Tuning a helical minibinder against a bacterial DNA methyltransferase

The site on this bacterial DNA methyltransferase poses a problem of mixed chemistry. It is built mostly from loops, in which methionines and aromatic rings lie among acidic and basic side chains and exposed backbone. A binder has to cover the greasy groups while making up for the water it displaces from the polar ones. The structures and binding effects described here are a prediction model's plausible guesses, not measurements.

The target sequence is: MNLPNKKYNIIYADPPWSYGFNWGNGAANNDYKTMSLDEIKQLPIQNISSENCQLYLWTTNPFLVSGEAIEVVKSWGFTPKQLLTWAKTYHNGELEMGMGYYYRNSTEHIIYAIKGKVKLLNKNTKNLHIVINPKKHSKKPDYFRDMIVRCSGDLPRIELFAREKAEGWDSWGLEV

The starting binder, 63 residues long, is: SEKEKELRALIEFLRVAISLIKDWLEAAKQTDDEKLKEQIMEDIEGTIEDMEKAIKAIEKILQ

Co-folded model of the target and the binder:
Amino acid sequence: MNLPNKKYNIIYADPPWSYGFNWGNGAANNDYKTMSLDEIKQLPIQNISSENCQLYLWTTNPFLVSGEAIEVVKSWGFTPKQLLTWAKTYHNGELEMGMGYYYRNSTEHIIYAIKGKVKLLNKNTKNLHIVINPKKHSKKPDYFRDMIVRCSGDLPRIELFAREKAEGWDSWGLEV
Amino acid sequence: SEKEKELRALIEFLRVAISLIKDWLEAAKQTDDEKLKEQIMEDIEGTIEDMEKAIKAIEKILQ
């Protein structure tokens, strides 16, 4: 499955991480394949990134604290800069209680990384995003696509490992 | 020993999953919010599915 023959200023990705010996939560009716760390790192992301490019890479807490997600960012040619946090809530605003081997898990994170020079349009958007978990097929909230466009502007953009098409985004993945 | 490492990880996952389901059931007992109860039930059901997959993985290792 080949990446598009096109350059982007924004890359938004939710790789299907392989857990190895650590079994994590699967979504009901999840048909996706996982990829090894090496397979993810070898994706030719540099072929689709413009000289000035933002990367928004989803990661779970284990892959973040192990350094493995950072290895992916660097192998794709980006410099990690900041962490954006999704604080997952139930419908009533209370923090979700999720799987965790030590503490119950309520968060997922985006590693924000850049290549070249990047200037955001919005100076007051915070790095913590409290958003209801949609609870559908490991789907991330639509909120994050909207936040990225609001802060970055109308730039060429692609979602990798997309589960659905979204207006204004090219998409790449087994489900699209 | 790779089989032993994988078995240990699967058993630990099952132990943690059972503990989490107990916490979810207690949370469901403590609320009158029916939509919250539904969200908790969905979490429980998804975790049970993962536990079933873990059991199948154990069975495959022990073949």

Two binder helices meet the target. Helix 1 lays nonpolar side chains across target Phe21, Trp23, Met97, Met99 and Tyr101, and offers polar ones to target Arg104. The connecting loop and the early turns of helix 2 face target Tyr90, His91, Glu96 and Lys135. Each variant adds one mutation to the baseline, the best design so far, which at first is the starting binder.

The S19D variant is predicted to perform on par with the baseline. Binder Ser19, in helix 1, hydrogen bonds to target Arg104. Aspartate could in principle make a salt bridge there, but it hardly reaches the arginine, and binder Leu20 loses contact with target Met97. An opposite charge nearby is no guarantee of a gain, and serine stays.

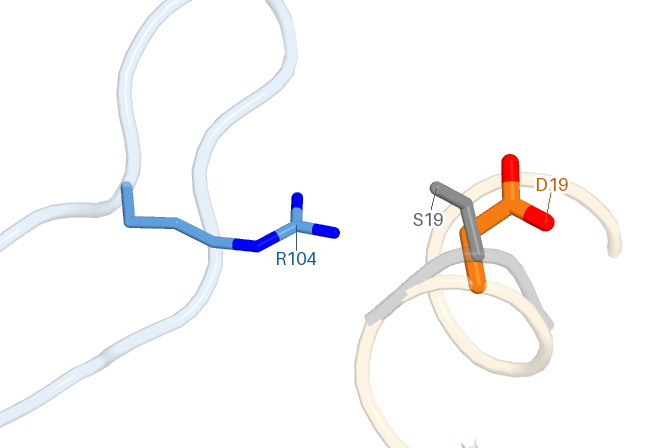
S19D beside target Arg104, with the old side chain in gray, the new one in orange and the target in blue. Each close-up shows one of several predicted models, with close polar atoms joined by dashes; the description keeps to bonds found in a majority of the models.

F13L renders the binder less potent in the prediction. Binder Phe13, in helix 1, rests against target Trp23 and Met99. With leucine the complex cannot be modelled reliably, so its contacts are unknown. A broad aromatic ring probably spans those two side chains better than a smaller, branched group, and phenylalanine is kept.

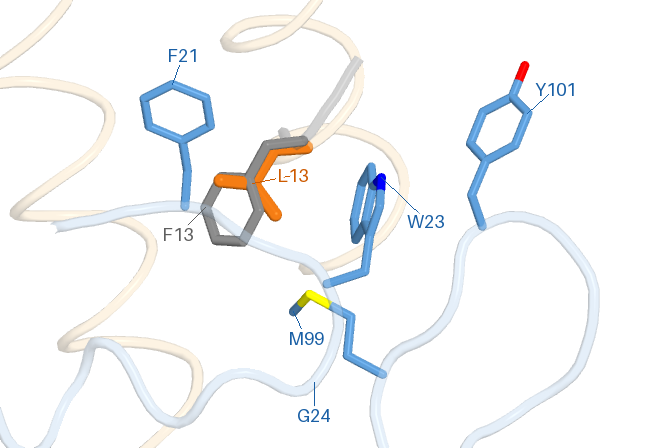
F13L with target Phe21, Trp23, Met99 and Tyr101.

When you put Q39R into the binder, predicted affinity falls sharply. Binder Gln39, in helix 2, lies against target Tyr90 and His91 and hydrogen bonds to the His91 backbone. The arginine variant yields no trustworthy arrangement and is dropped. Its extra length may spoil that fit, and its positive charge may be unwelcome near target Lys135.

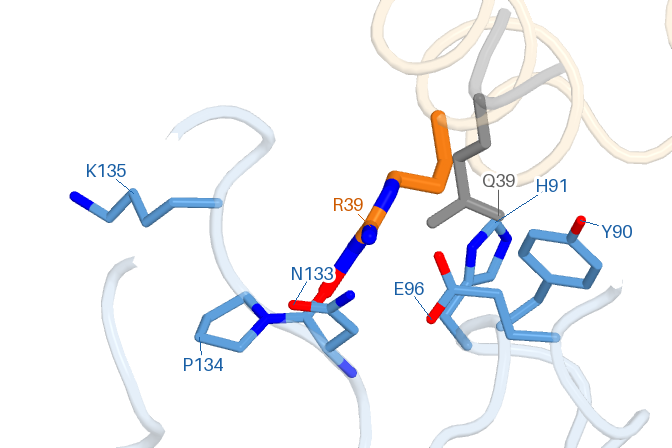
Q39R with target Tyr90, His91, Glu96 and Lys135.

Should the binder carry A17F, its affinity is expected to fall. Binder Ala17, in helix 1, only grazes target Met99. Phenylalanine makes fuller contact with the methionine, but the binder shifts on the target. The ring seems to need more room than the original arrangement allows, so alanine remains.

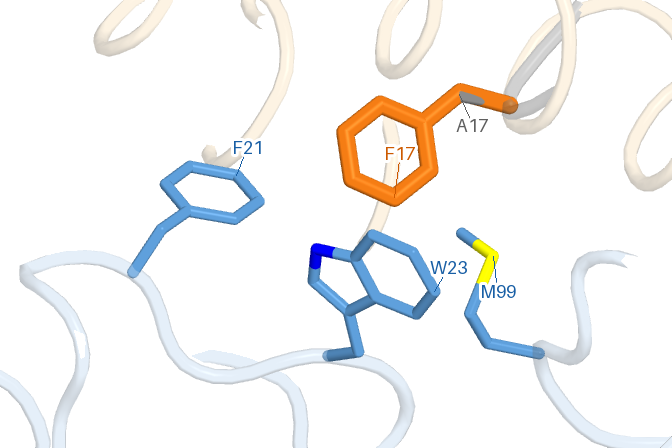
A17F with target Phe21, Trp23 and Met99.

L36A leaves the design a weaker predicted binder. Binder Leu36, early in helix 2, leans on target Tyr90, whereas the alanine variant cannot be placed with confidence. A methyl group is presumably too short to cover the tyrosine ring, and leucine is retained.

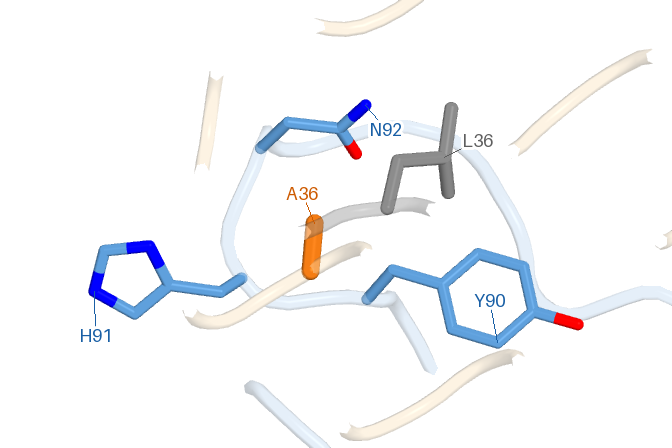
L36A with target Tyr90, His91 and Asn92.

Against the target, the D50S variant is computed to perform worse than the baseline. Binder Asp50, in helix 2, skims target Gly24, Asn25 and Gly26, while serine skims Phe21 instead. Binder Leu10 and Ala54 gain contact with target Phe21, and binder Leu36 gains a backbone hydrogen bond to target His91. These gains do not explain the decline, and the mutation is set aside.

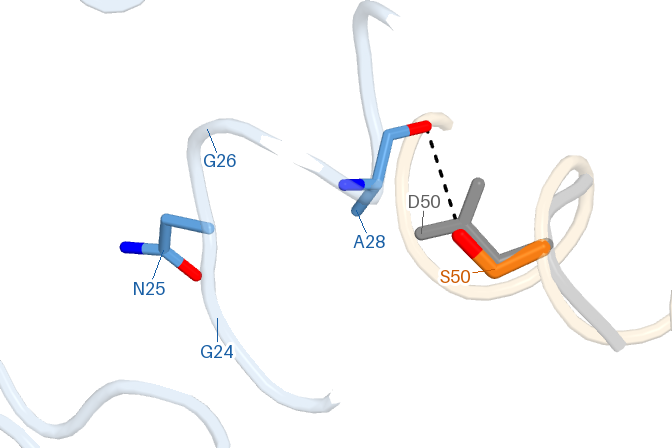
D50S with target Gly24, Asn25, Gly26 and Ala28.

A27K is predicted to render the binder more potent. Binder Ala27, in helix 1, has no consistent contact with the target. Lysine reaches across to lie against target Tyr90 and form a salt bridge with Glu94. Both parts of the side chain appear useful, the hydrocarbon stem suiting the ring and the charged tip suiting the carboxylate. A27K joins the baseline.

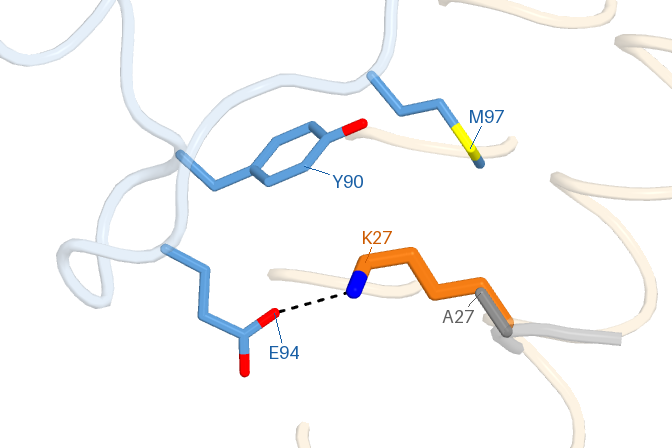
A27K with target Tyr90, Glu94 and Met97.

When you put L36Q into this baseline, modelled affinity falls. Like binder Leu36, glutamine touches target Tyr90, and it adds a hydrogen bond to target Glu94. Binder Glu6 and Ile40 also pick up contacts with target Phe21 and Tyr90, respectively, but binder Lys27 comes away from Tyr90. Together with the alanine result, this suggests that position 36 needs both bulk and nonpolar character, so leucine stays.

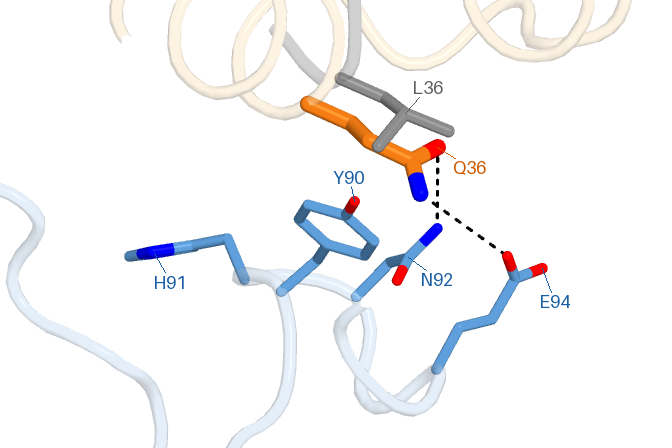
L36Q with target Tyr90, His91, Asn92 and Glu94.

Should the binder carry Q39E, its predicted affinity rises. Glutamate has nearly the shape of binder Gln39 and preserves the packing against target Tyr90 and His91, along with the hydrogen bond to the His91 backbone. It gives up a hydrogen bond that glutamine makes to the histidine side chain in this baseline, but now reaches target Lys135. A negative charge near that lysine is the likely benefit, which also fits the poor showing of arginine. Q39E is carried forward with A27K.

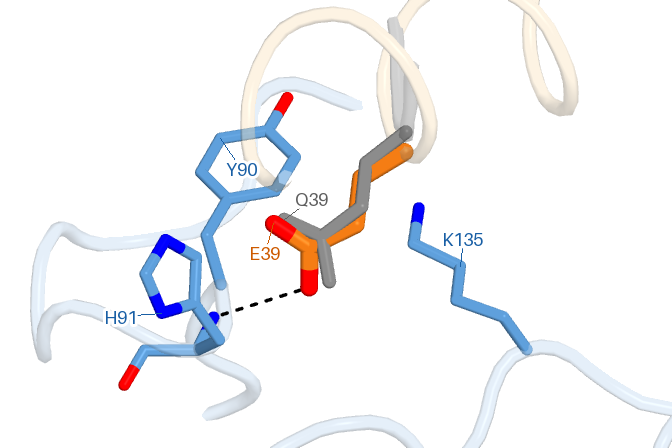
Q39E with target Tyr90, His91 and Lys135.

D43Q leaves the design a stronger binder in the model. Binder Asp43, in helix 2, forms a salt bridge with target Lys135 but sits close to the like charge of target Glu96. Glutamine hydrogen bonds to target Tyr90, Glu96 and the Met97 backbone, and nestles against Tyr90, Glu96 and Lys135. Binder Glu39 takes over the salt bridge to Lys135, while binder Lys53 loses contact with target Asn30. A neutral amide can both donate and accept hydrogen bonds, so it probably turns a repulsive neighbor into a partner. The baseline now includes D43Q.

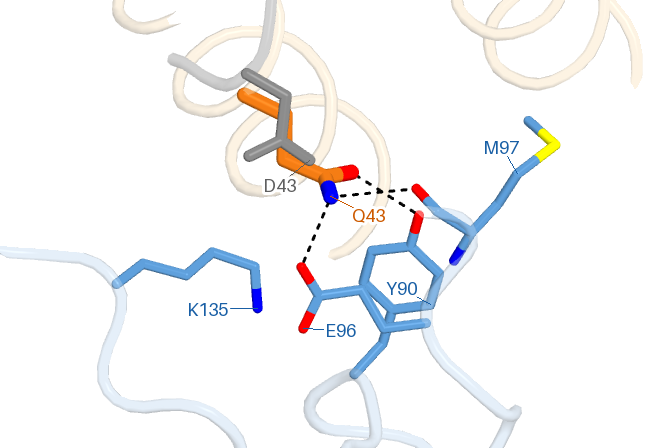
D43Q with target Tyr90, Glu96, Met97 and Lys135.

The Q43K variant is predicted to perform worse than this baseline. Lysine makes a salt bridge with target Glu96, but forfeits the bonds from binder Gln43 to target Tyr90 and the Met97 backbone. Binder Glu39 also loses its hold on target Lys135, although binder Glu42 and Leu20 gain contacts with target Lys135 and Met97, respectively. The new charge pair apparently cannot repay the loss of the wider network, and glutamine is kept.

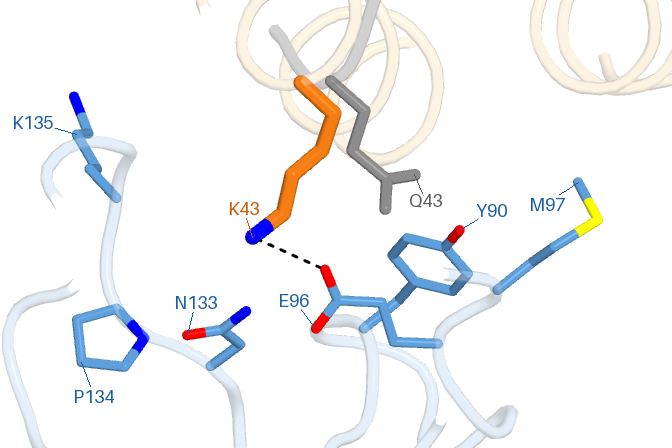
Q43K with target Tyr90, Glu96, Met97 and Lys135.

T47W renders the binder far less potent in the prediction. Binder Thr47, in helix 2, just brushes target Met99. Tryptophan presses on Met97 and Met99, and the binder moves. Binder Trp24 gains a hydrogen bond to target Tyr90, but binder Val16, Ser19 and Leu20 lose their respective contacts with target Tyr101, Arg104 and Gly98. As with A17F, a large ring near Met99 seems to lever the binder out of place. The mutation is discarded.

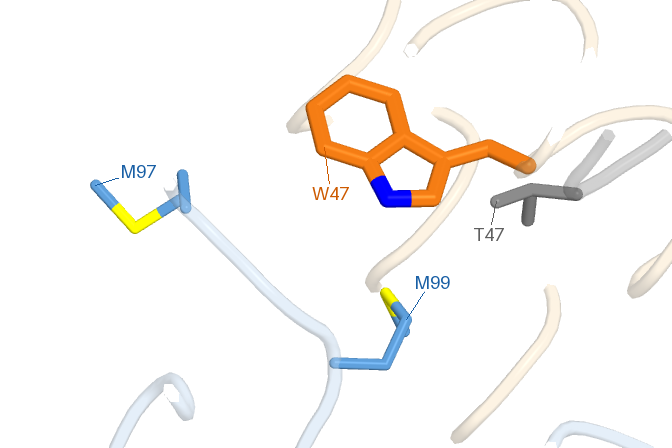
T47W with target Met97 and Met99.

When you put K27E into the binder, computed affinity drops steeply. Binder Lys27 engages target Tyr90 and Glu94, whereas glutamate leaves both and pairs with target Arg104. Binder Val16, Ser19 and Leu20 lose their respective contacts with target Met99, Arg104 and Gly98, while binder Trp24 gains Gly98 and binder Thr47 gains Met99. Reversing the charge probably drives the side chain away from Glu94 and unsettles helix 1, so lysine remains.

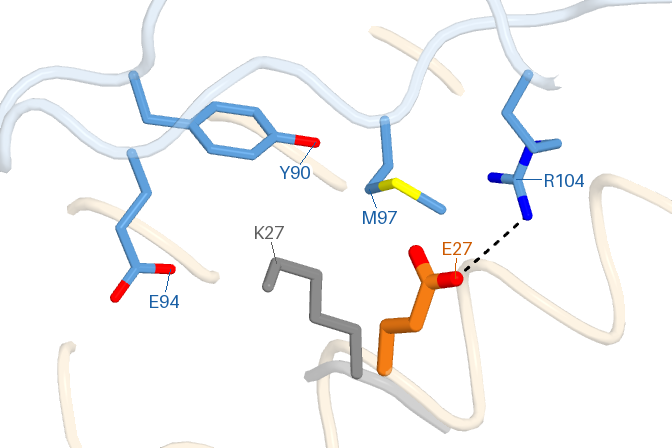
K27E with target Tyr90, Glu94, Met97 and Arg104.

Should the binder carry K35I, its affinity is expected to hold steady. Binder Lys35, early in helix 2, lies against target His91, and isoleucine does the same, though binder Gln43 loses its packing with target Lys135. The histidine contact seems to depend on hydrocarbon surface more than on charge. The baseline is unchanged.

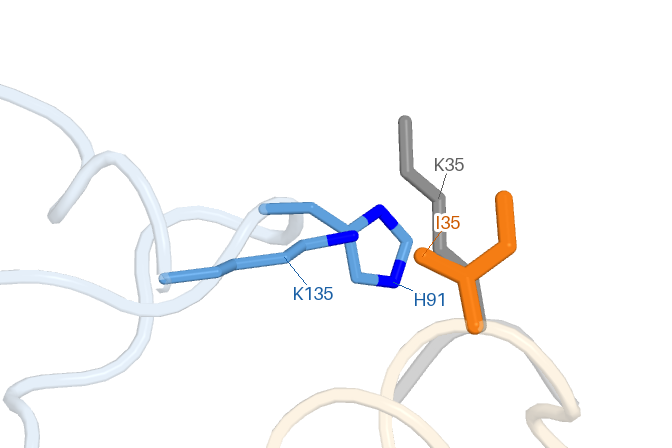
K35I with target His91 and Lys135.

Q43L leaves the design a much weaker predicted binder. Leucine still touches target Glu96 and Lys135, but cannot make the hydrogen bonds of binder Gln43 and no longer contacts target Tyr90. It probably shields polar groups from water while offering them no partner. Glutamine stays, and its advantage over aspartate, lysine and leucine points to the value of a neutral, hydrogen bonding tip.

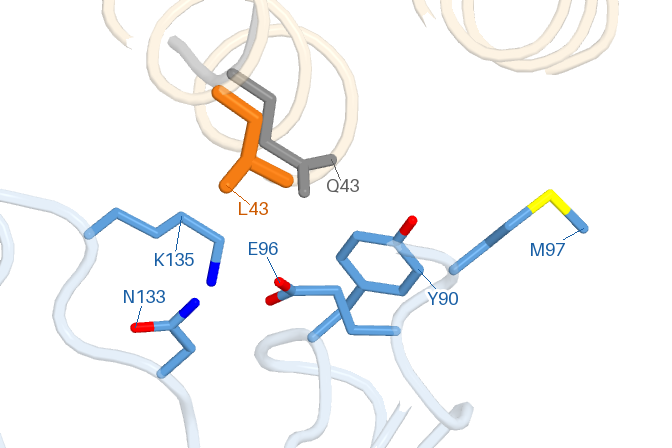
Q43L with target Tyr90, Glu96, Met97 and Lys135.

Against the target, the W24Y variant performs about as well as the baseline in the model. Binder Trp24, in helix 1, covers target Met97 and hydrogen bonds to its backbone. Tyrosine does both jobs, suggesting that either aromatic ring bearing a hydrogen bond donor will serve. With no clear gain, tryptophan is retained.

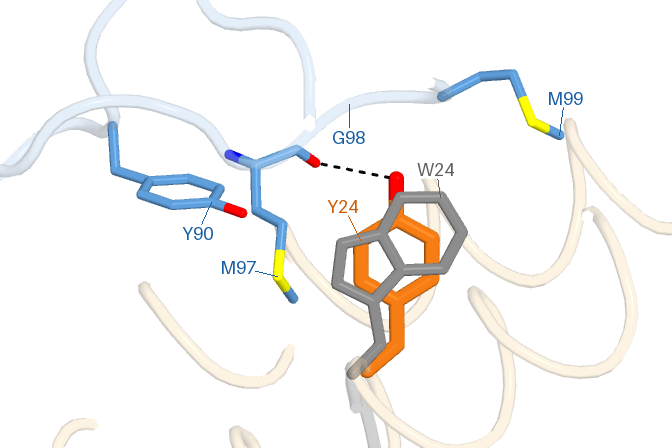
W24Y with target Tyr90, Met97, Gly98 and Met99.

L20V is predicted to render the binder neither more nor less potent. Binder Leu20, in helix 1, sits against target Gly98, Met99 and Arg104. The shorter valine keeps the latter two, and binder Trp24 picks up Gly98, which may make up the difference. Leucine stays in the baseline.

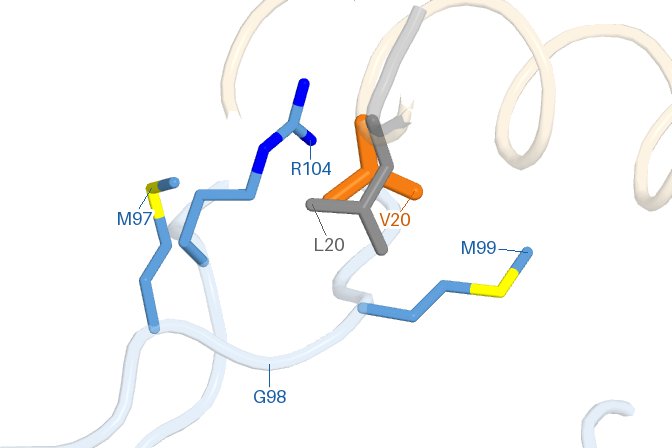
L20V with target Met97, Gly98, Met99 and Arg104.

When you put K53Q into the binder, modelled affinity holds. Binder Lys53, in helix 2, makes only glancing contact with target Trp23, and so does glutamine. This peripheral position appears to contribute little with either side chain, and the mutation is not adopted.

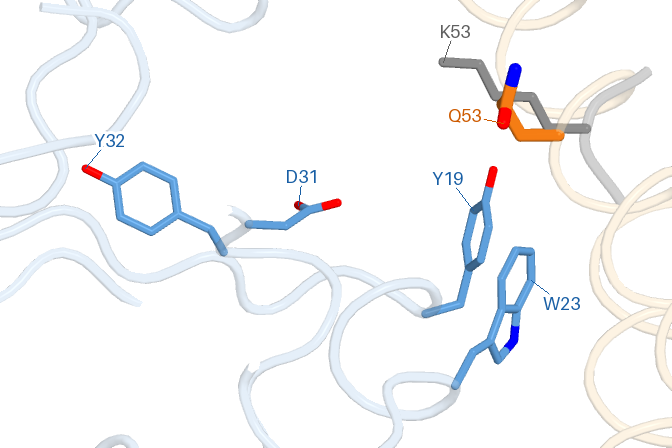
K53Q with target Tyr19, Trp23, Asp31 and Tyr32.

Should the binder carry E42D, its predicted affinity stays about level. Binder Glu42, in helix 2, scarcely reaches target Lys135, and the shorter aspartate has no lasting contact at all. There is presumably little to lose, since binder Glu39 already pairs with that lysine. Glu42 is kept.

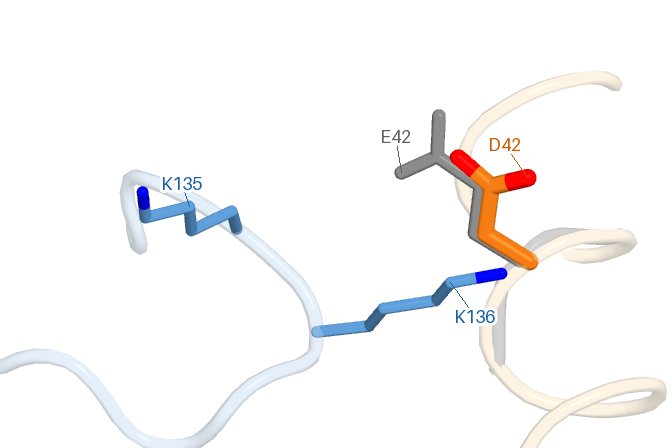
E42D with target Lys135 and Lys136.

The best design overall carries A27K, Q39E and D43Q. It is predicted to bind far better than the starting binder, and its interface is modelled with confidence.

Its sequence is: SEKEKELRALIEFLRVAISLIKDWLEKAKQTDDEKLKEEIMEQIEGTIEDMEKAIKAIEKILQ

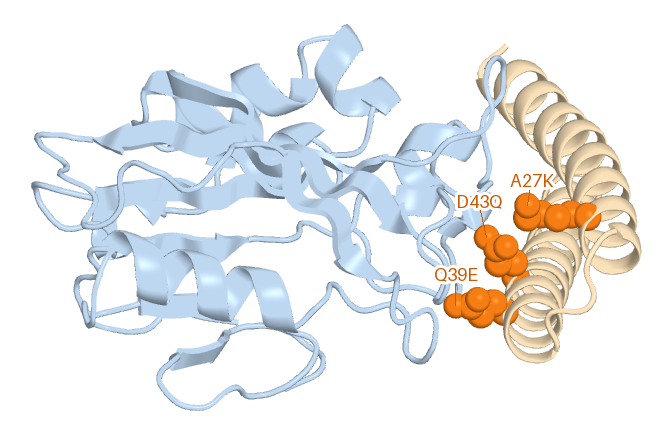
The whole final complex, with the target in pale blue, the binder in pale orange and the side chains changed by A27K, Q39E and D43Q as orange spheres.

The predictions favor a binder with a closely fitted nonpolar face on helix 1. In the final model, binder Phe13, Val16 and Leu20 gather around target Met99, while binder Ala9 and Leu10, joined by Ala54 from helix 2, cover target Trp23. Position 13 prefers phenylalanine to leucine, position 20 accepts leucine or valine, and position 24 accepts tryptophan or tyrosine to engage target Met97 and its backbone. Binder Ser19 and Asp23 supply polar partners for target Arg104, and binder Leu36 provides a sizeable nonpolar cover for target Tyr90.

The predicted gains come from matching the polar groups around that tyrosine: a long, positive side chain at binder position 27 for target Glu94, a glutamate at 39 for target Lys135 and the His91 backbone, and a neutral amide at 43 for target Tyr90, Glu96 and the Met97 backbone. Binder positions 35, 42 and 53 tolerate the substitutions tried. The predictions disfavor large rings at 17 and 47, a negative charge at 27, arginine at 39, a small or polar residue at 36, a charged or purely greasy one at 43 and, for unclear reasons, serine at 50.